User: The target is the flagellar protein FliJ from Priestia: MTEKQKTRLEELMKQVVIERRSLSKKELKELHSLLAMEIAELEAQKKEANSDRFSLVVDIGFYKGMQKKVVKLQERKPLGQQLEDQIAFMEKAIQQMETESTQLKEKREQEQFYKQYEEKYNRDIDNVF
The starting binder is a nanobody: EVQLVESGGGLVQAGESLRLSCAASGSFYFILTMGWYRQPPGKQREGVAAIDRFDPPEYAESVKGRFAISKANAKNTVYLQMNSLRPEDTAVYYCKVRTILGDYWGQGTQVTVSS

Folding the sequences together gives this model.
């Protein structure tokens, strides 16, 4: 990707994530294309000897996650269906928690450590670091 | 240009805890990830933990269950909570910020764990 394309990618991501602007269909297609190009470059770098695989795995995961969000934005669901999907997700999580009630207690401390961390992380959405 | 200031390193005994901090200042970019790397004595720098805006944090296998990364957006600060420290965790710890346009590194903070 060129520097101009990378600057454009950053601009579009800021608009979606930080400014929470609704992108047009054209802008969403552009964002998806730029994300695909960046992912391909990082996947190629990951194949090189002496590459920083930890950093590349993390960055690829971020861009793929963003690309999935763009696809969902392109396929906007009606509000009623969004609520039904959210309820189904919560019901599944409750079923998993009930099934896991027989889990070994000795691992509970580690899971609570990461659960507190994940809850704190999920609240940090709308700024530049 | 982003400037990174690390703090919280030091000398501790095995089994103790430390909390590292990294404060970012300067020009504001869309930050993709923030993370921690370490360089053990005589070894190459390796990734420890990373956090982004969307996905759960990533950890190296050697630190899972012991270390936790978190961030305070209001302070542009990332933390690494290090519990149950082992002599193998002895290293210079570096904060890293990745943007689309490049990576920024802190100067490093020494963590030494004695048995």
């Amino acid at each position: 990707m060129t520097e101009k394309q990378k600057t454009r990618l950053e601009e579009l991501m800021k608009q979606v994530v930080i400014e929470r602007r609704s992108l047009s269909k054209k802008e969403l297609k552009e964002l998806h294309s730029l994300l695909a190009m960046e992912i391909a470059e990082l996947e190629a770098q990951k194949k090189e000897a002496n590459s920083d695989r930890f950093s590349l795995v993390v960055d690829i995961g971020f861009y793929k996650g963003m690309q999935k969000k763009v696809v969902k934005l392109q396929e906007r669901k009606p509000l009623g269906q969004q609520l039904e999907d959210q309820i189904a997700f919560m019901e599944k999580a409750i079923q998993q928690m009930e099934t896991e009630s027989t889990q070994l207690k000795e691992k509970r401390e580690q899971e609570q450590f990461y659960k507190q961390y994940e809850e704190k992380y999920n609240r940090d959405i709308d700024n530049v670091f | 240009e982003v400037q990174l200031v690390e703090s919280g390193g030091g000398l501790v005994q095995a089994g103790e805890s430390l909390r590292l901090s990294c404060a970012a200042s300067g020009s504001f970019y869309f930050i993709l990830t923030m993370g921690w790397y370490r360089q053990p004595p005589g070894k190459q720098r390796e990734g420890v933990a990373a956090i982004d805006r969307f996905d759960p944090p990533e950890y190296a296998e050697s630190v899972k269950g012991r270390f936790a990364i978190s961030k305070a957006n209001a302070k542009n600060t990332v933390y690494l909570q290090m519990n149950s420290l082992r002599p193998e965790d002895t290293a210079v710890y570096y904060c890293k910020v990745r943007t689309i346009l490049g990576d920024y590194w802190g100067q490093g903070t020494q963590v030494t764990v004695s048995s």
How does it sit?

Reply: The structures are models, so every effect on binding is a prediction rather than a measurement. Numbering runs sequentially along each chain, with no antibody scheme.

The binder's F30 and I100 rest on the target's V17 and M13. Its L32, T33, Y37 and A50 cover the target's F54, V58 and F62, and its R98 forms a salt bridge with target D59. Binder F28, I31, R53 and some framework residues meet the target's C-terminal tail. This design is the first template, and any mutant that improves on the template replaces it.

User: Binder A50 packs on target F54 and V58, while binder F54 grazes target F62 and M66, and binder D55 grazes target G61. Is combining A50I, F54M and D55T bad news for binding?

Reply: Yes, the prediction is worse. The mutant has no reliable pose, so there are no new contacts to read, and no single mutation can be blamed.

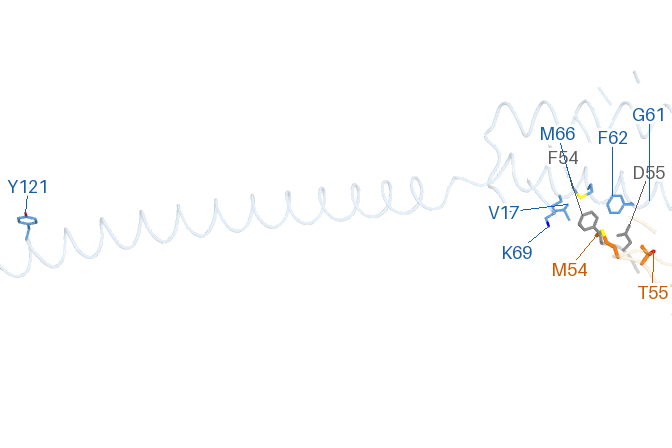
F54M and D55T near target G61, F62 and M66, with old side chains gray, new ones orange and target residues blue. Each close-up shows one of several predicted models, with close polar atoms joined by dashes; a bond that most other predictions lack is treated as absent in the text.

User: Binder F28 rests on target V128, and binder D55 skims target G61. With F28G and D55S, would the binder hold on more firmly?

Reply: Yes, it is predicted to, and this becomes the template. The pose shifts: binder G28 has no stable contact, S55 still skims target G61, and binder I100 gains target K14. The tail contact at position 28 seems dispensable, though the credit cannot be divided between the mutations.

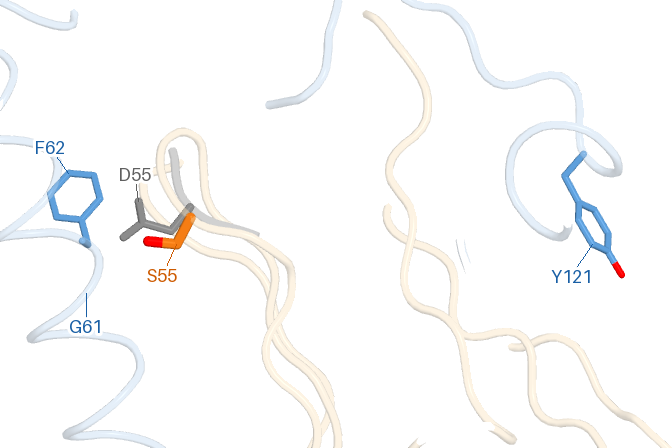
D55S with target G61, F62 and Y121.

User: Binder E58 lies against target V57 and V58. Should I expect E58L to leave binding intact, or change it?

Reply: Expect it to stay intact, so the template stands. In a shifted pose, the leucine packs on target F54 and V57, and binder R98 hydrogen-bonds to target Y63. Leucine suits these greasy neighbors, but may simply trade one contact for another.

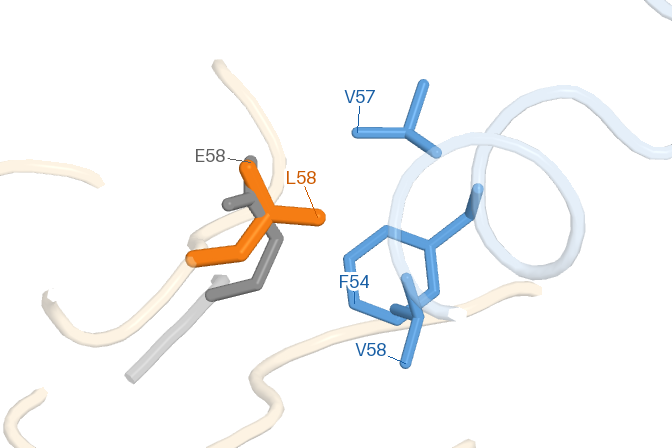
E58L with target F54, V57 and V58.

User: Is A50V alone bad news, given that the alanine sits on target F54 and V58?

Reply: Yes, predicted binding falls, and the mutation is dropped. Valine touches the same residues, but the pose moves. Binder G28 and F30 gain contacts around target K14, while binder F54, E58 and I100 lose target G65, V57 and K14, respectively. The site probably lacks room for a branched side chain.

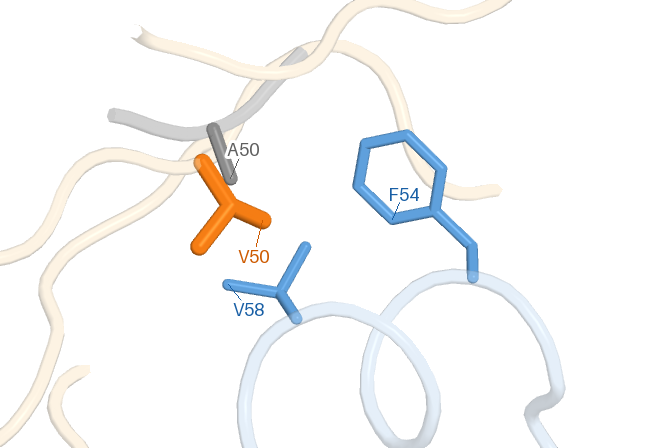
A50V with target F54 and V58.

User: Binder M34 only brushes target F129. Would M34A give a firmer hold?

Reply: No, the modelled hold is about as firm as before, and the template stays. Alanine makes no lasting contact, so that brush with the tail likely matters little.

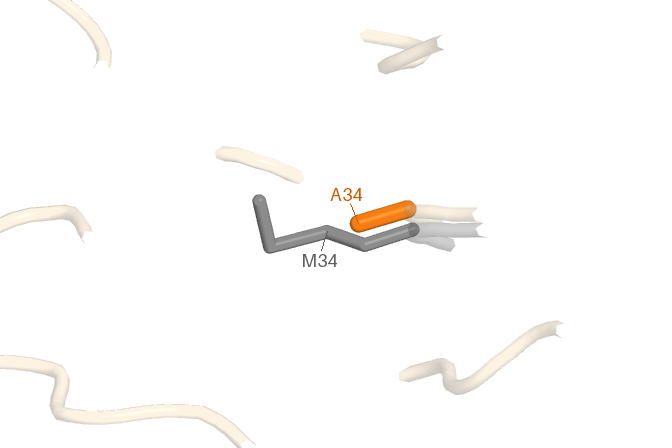
M34A, with no target residue close enough to be drawn.

User: Binder F54 now packs on target F62, G65, M66 and K69. Should I expect F54W to change binding?

Reply: No, predicted binding is much the same, so phenylalanine stays. Tryptophan keeps those contacts and hydrogen-bonds to the backbone of target F62, while a shift brings binder R53 onto target V17. This patch seems to accept a larger ring without rewarding it.

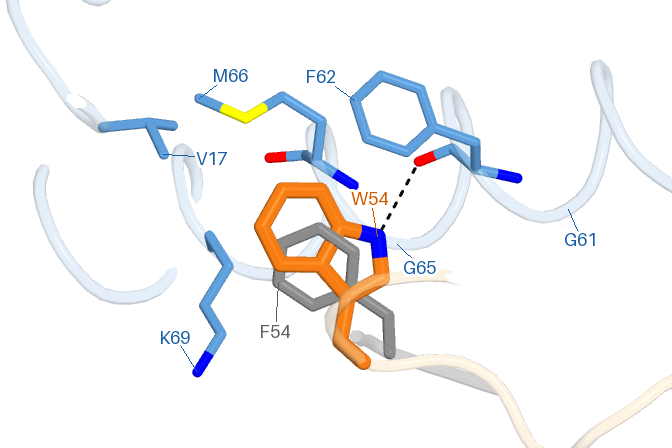
F54W with target F62, G65, M66 and K69.

User: Binder L32 leans on target F62. Is L32V bad news?

Reply: No, it is good news in the prediction, and it enters the template. Valine touches both target F62 and Y63. As the pose shifts, binder F30 gains target M13 and K14, and the G28 backbone hydrogen-bonds to that K14, though binder E58 and I100 lose target V57 and K14. The shorter side chain may let CDR1 settle closer.

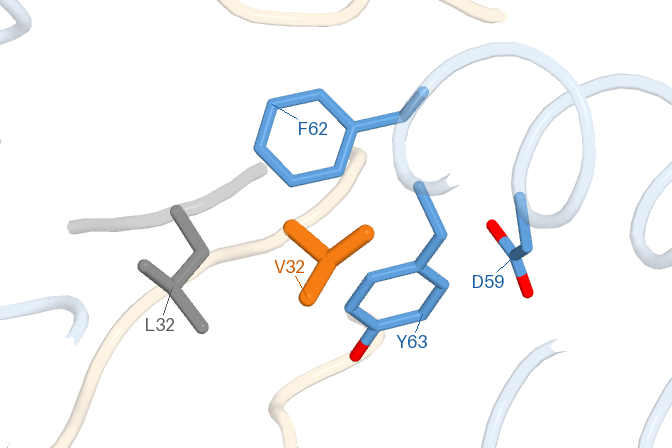
L32V with target D59, F62 and Y63.

User: Binder F30 spans target M13, K14, V17, I18 and F62, with its backbone hydrogen-bonded to target E10. Binder D52 also touches that F62. Would F30L with D52N hold more firmly?

Reply: No, less firmly by prediction, so the pair is set aside. Leucine reaches only target V17 and I18. Asparagine keeps target F62 and hydrogen-bonds to the backbone of target V58, but CDR3 loses contacts with target K6, M13 and E38. The missing ring is a plausible cause, though this mutant cannot separate the two changes.

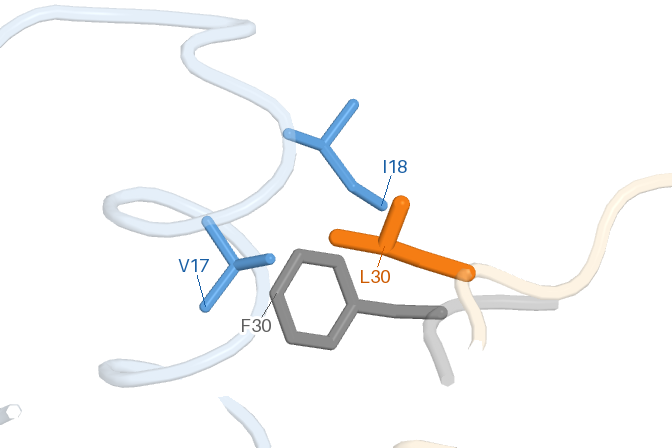
F30L with target V17 and I18, the old binder laid onto the new pose.

User: Should I expect F30L alone, replacing that same wide-reaching ring, to leave binding intact?

Reply: No, expect a change for the worse, and the template keeps F30. Leucine holds only target V17. The pose shifts, giving binder E58 and I100 new contacts but parting binder G28, V32 and T33 from target K14, Y63 and D59. The ring probably anchors the whole loop.

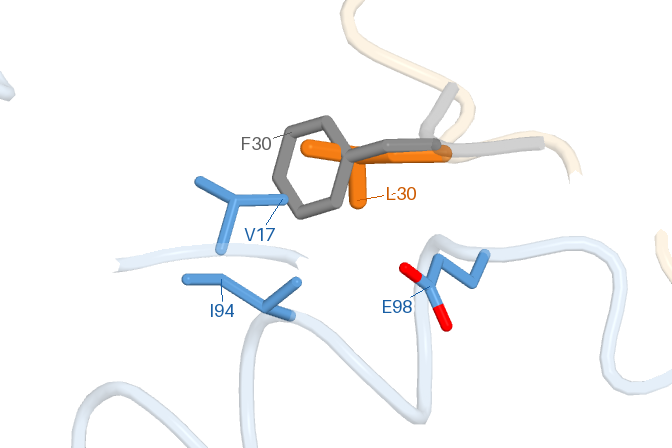
F30L with target V17, I94 and E98, the old binder laid onto the new pose.

User: Binder T33 packs on target V58 and hydrogen-bonds to target D59. Is T33S bad news?

Reply: It is predicted to be neither good nor bad, and threonine stays. Serine keeps the hydrogen bond but loses the packing, and binder R98 swaps a salt bridge with target E38 for a hydrogen bond to target S55. The hydroxyl may matter more than the methyl.

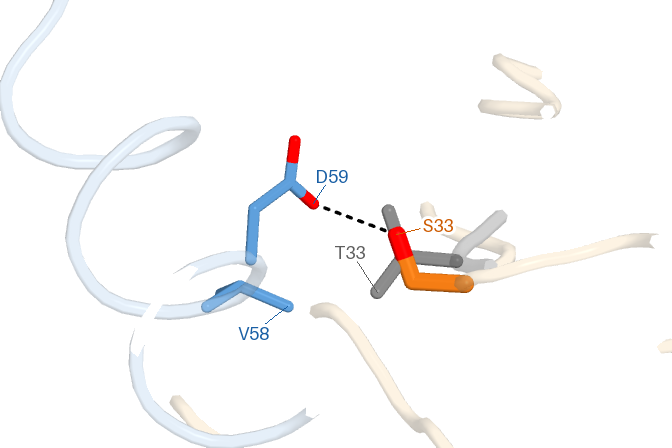
T33S with target V58 and D59.

User: Binder L101 rests on target K6 and E10. Would L101K tighten the hold?

Reply: No, the computed hold is about the same, and the template is unchanged. Lysine forms a salt bridge with target E10 and both packs on and hydrogen-bonds to target T7. However, binder G28, F54 and E58 each lose a contact, which may offset the new charge pair.

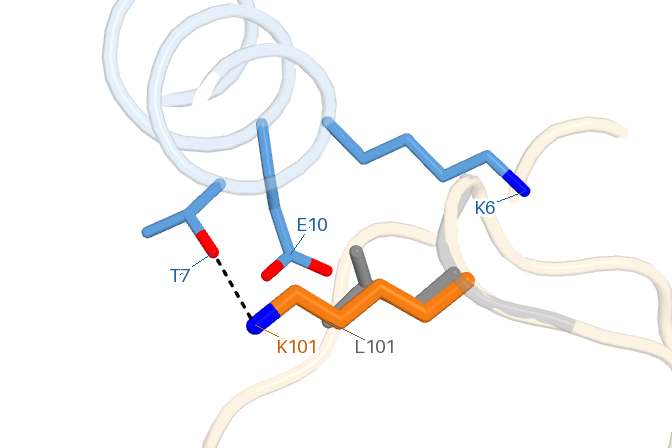
L101K with target K6, T7 and E10.

User: Binder R98 forms salt bridges with target E38 and D59. Should I expect R98T to change binding?

Reply: Yes, expect a change for the better, and it is carried forward. Threonine only grazes target D59, while binder F30 gains packing on target E10. The contacts hardly explain the gain. Perhaps confining and dehydrating a long, charged side chain costs more than its bridges repay.

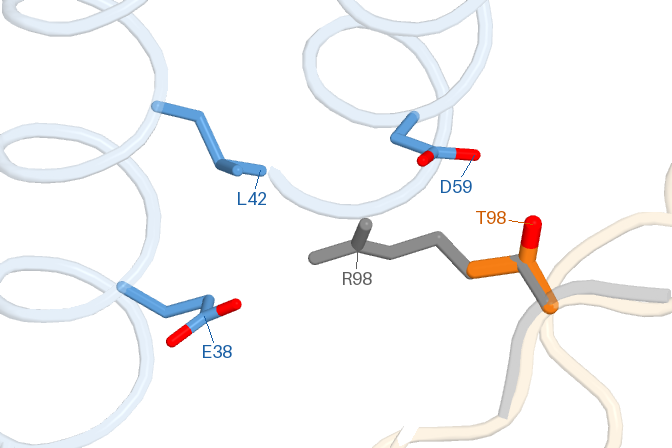
R98T with target E38, L42 and D59.

User: Binder R53 touches target V17, binder F54 covers target V17, F62, M66 and K69, and binder I100 meets target L9, E10, M13 and Y63. Are R53T, F54D and I100L together bad news?

Reply: Yes, predicted binding is far worse, with no dependable pose, and none is kept. Putting aspartate on a largely hydrophobic patch is a likely problem, but the other mutations could contribute.

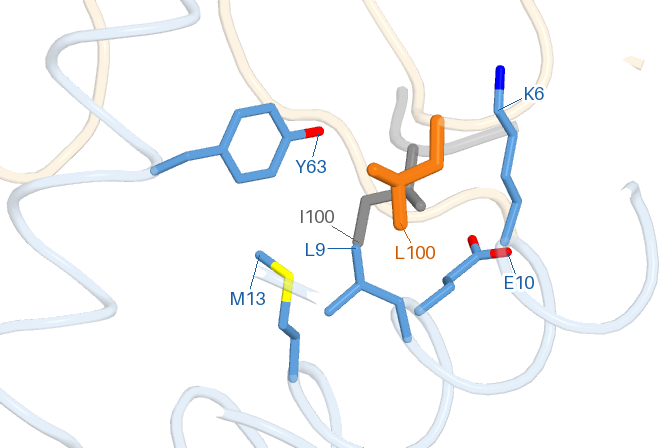
I100L with target K6, L9, E10, M13 and Y63.

User: Binder Y29 has only a glancing contact with target E10 and K14. Would Y29S make the hold firmer?

Reply: No, it is predicted to be about as firm, so tyrosine stays. Serine skims the same residues, and binder Y37 picks up target S55. This ring seems to contribute little to the interface.

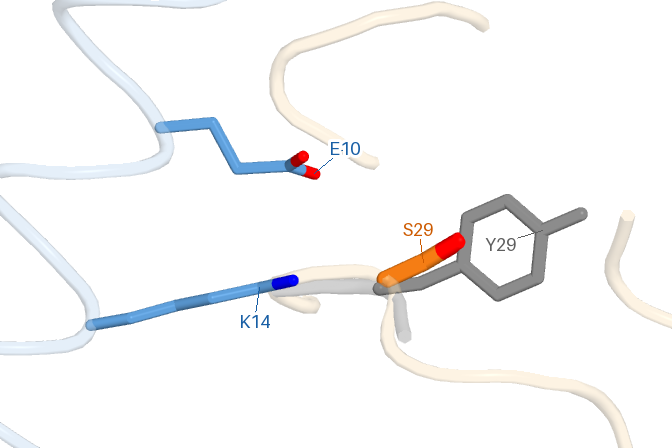
Y29S with target E10 and K14, the old binder laid onto the new pose.

User: Binder F30 bridges target E10 to I18 and target F62, binder T33 holds target V58 and D59, and binder F54 lies around target F62 and M66. Should I expect F30E, T33Y and F54I to leave binding intact?

Reply: No, expect a large change for the worse, and the template stands. No trustworthy pose emerges. Losing two rings, adding charge near target E10 and crowding position 33 could each hurt, but their effects cannot be separated.

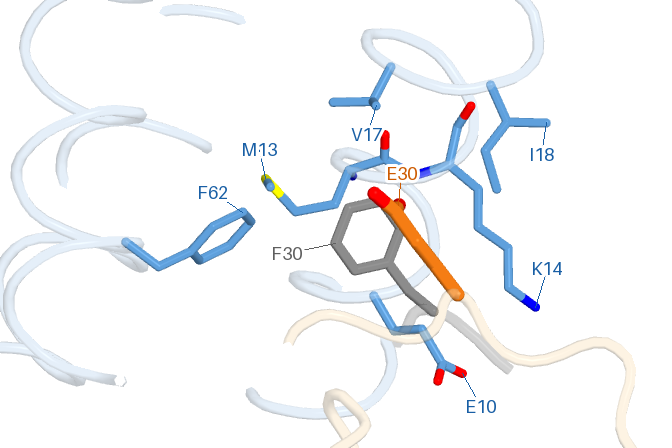
F30E with target E10, M13, K14, V17, I18 and F62, the mutant laid onto the earlier design's pose.

User: In this template, binder E58 packs only on target V58. Is E58L bad news here?

Reply: The prediction is again neither good nor bad, so it is not adopted. Leucine adds target F54, and in the shifted pose binder Y37 hydrogen-bonds to target S55. Extra hydrophobic contact here seems insufficient by itself.

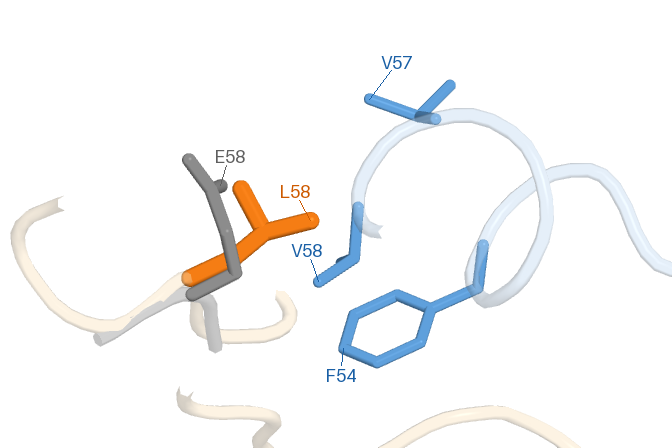
E58L with target F54, V57 and V58.

User: Binder D52 touches target F62, binder F54 covers target V17, F62, M66 and K69, and binder E58 meets target V58. Would D52N, F54Y and E58L together hold more firmly?

Reply: Yes, more firmly in the prediction, and all three enter the template. The pose shifts, with asparagine keeping target F62 and hydrogen-bonding to the backbone of target V58. Tyrosine lies on target F62, G65 and M66, and leucine on target F54, V57 and V58. Removing two negative charges beside this hydrophobic face may help. E58L alone makes no clear difference, so the gain presumably needs at least one of the others.

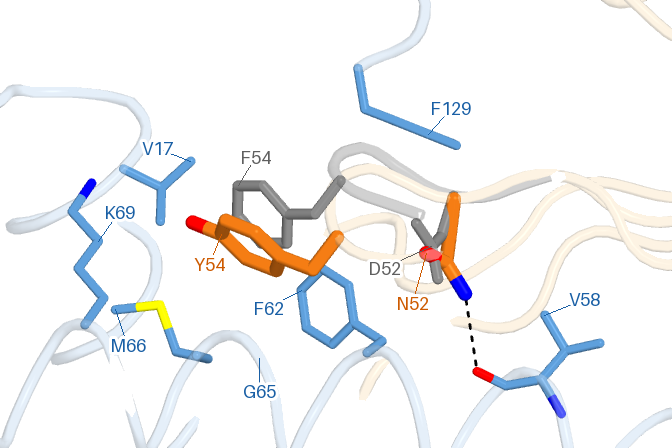
F54Y and D52N with target V58, F62, G65 and M66, the old binder laid onto the new pose.

User: Binder F30 still covers target E10, M13, K14, V17, I18 and F62. Should I expect F30G to change binding?

Reply: Yes, expect it to get much worse, so F30 stays. Glycine scarcely reaches target V17 and I18. The pose shifts, and although binder Y37 and I100 gain contacts, binder V32 loses target Y63 and binder T33 and N52 lose their hydrogen bonds. As with leucine, removing the ring seems to unseat its neighbors.

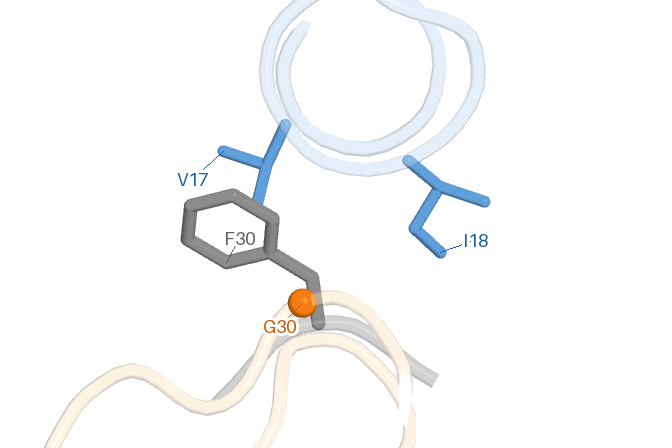
F30G with target V17 and I18, the old binder laid onto the new pose.

User: Which design is best overall, and what does this target want?

Reply: The best carries F28G, L32V, D52N, F54Y, D55S, E58L and R98T: EVQLVESGGGLVQAGESLRLSCAASGSGYFIVTMGWYRQPPGKQREGVAAINRYSPPLYAESVKGRFAISKANAKNTVYLQMNSLRPEDTAVYYCKVTTILGDYWGQGTQVTVSS
It is predicted to bind far better than the start, with a confidently modelled interface.

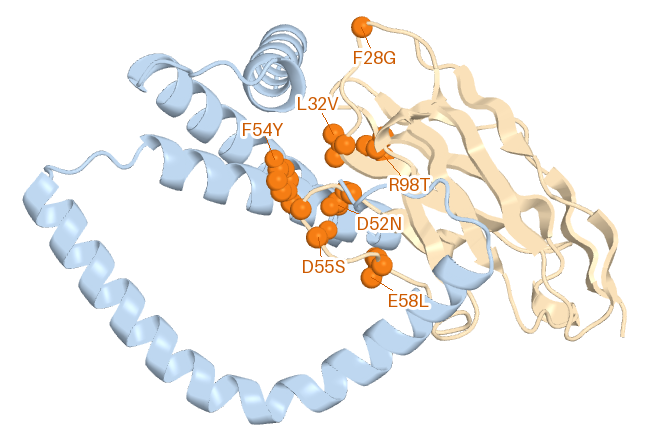
The final complex, with the target pale blue, the binder pale orange and side chains that differ from the start as orange spheres.

The predictions favor covering two helical stretches of the target, K6 to I18 and F54 to M66. Binder F30 is the clearest anchor, its aromatic ring bridging both, while binder I100 and L101 pack along target K6 to M13.

On the second stretch, they favor compact binder side chains: valine at 32 against target F62 and Y63, alanine at 50 against target F54 and V58, and threonine or serine at 33 to hydrogen-bond with target D59. An aromatic at binder position 54 suits target F62 and M66, with binder N52 and L58 favored in combination with Y54. Threonine beats arginine at binder position 98, while positions 29, 34 and 101 tolerate the substitutions tried.

They argue against shrinking binder F30, enlarging binder A50, or assuming that a salt bridge brings a gain. Losing the ring at binder position 54 also looks risky, though that evidence comes only from combined mutations.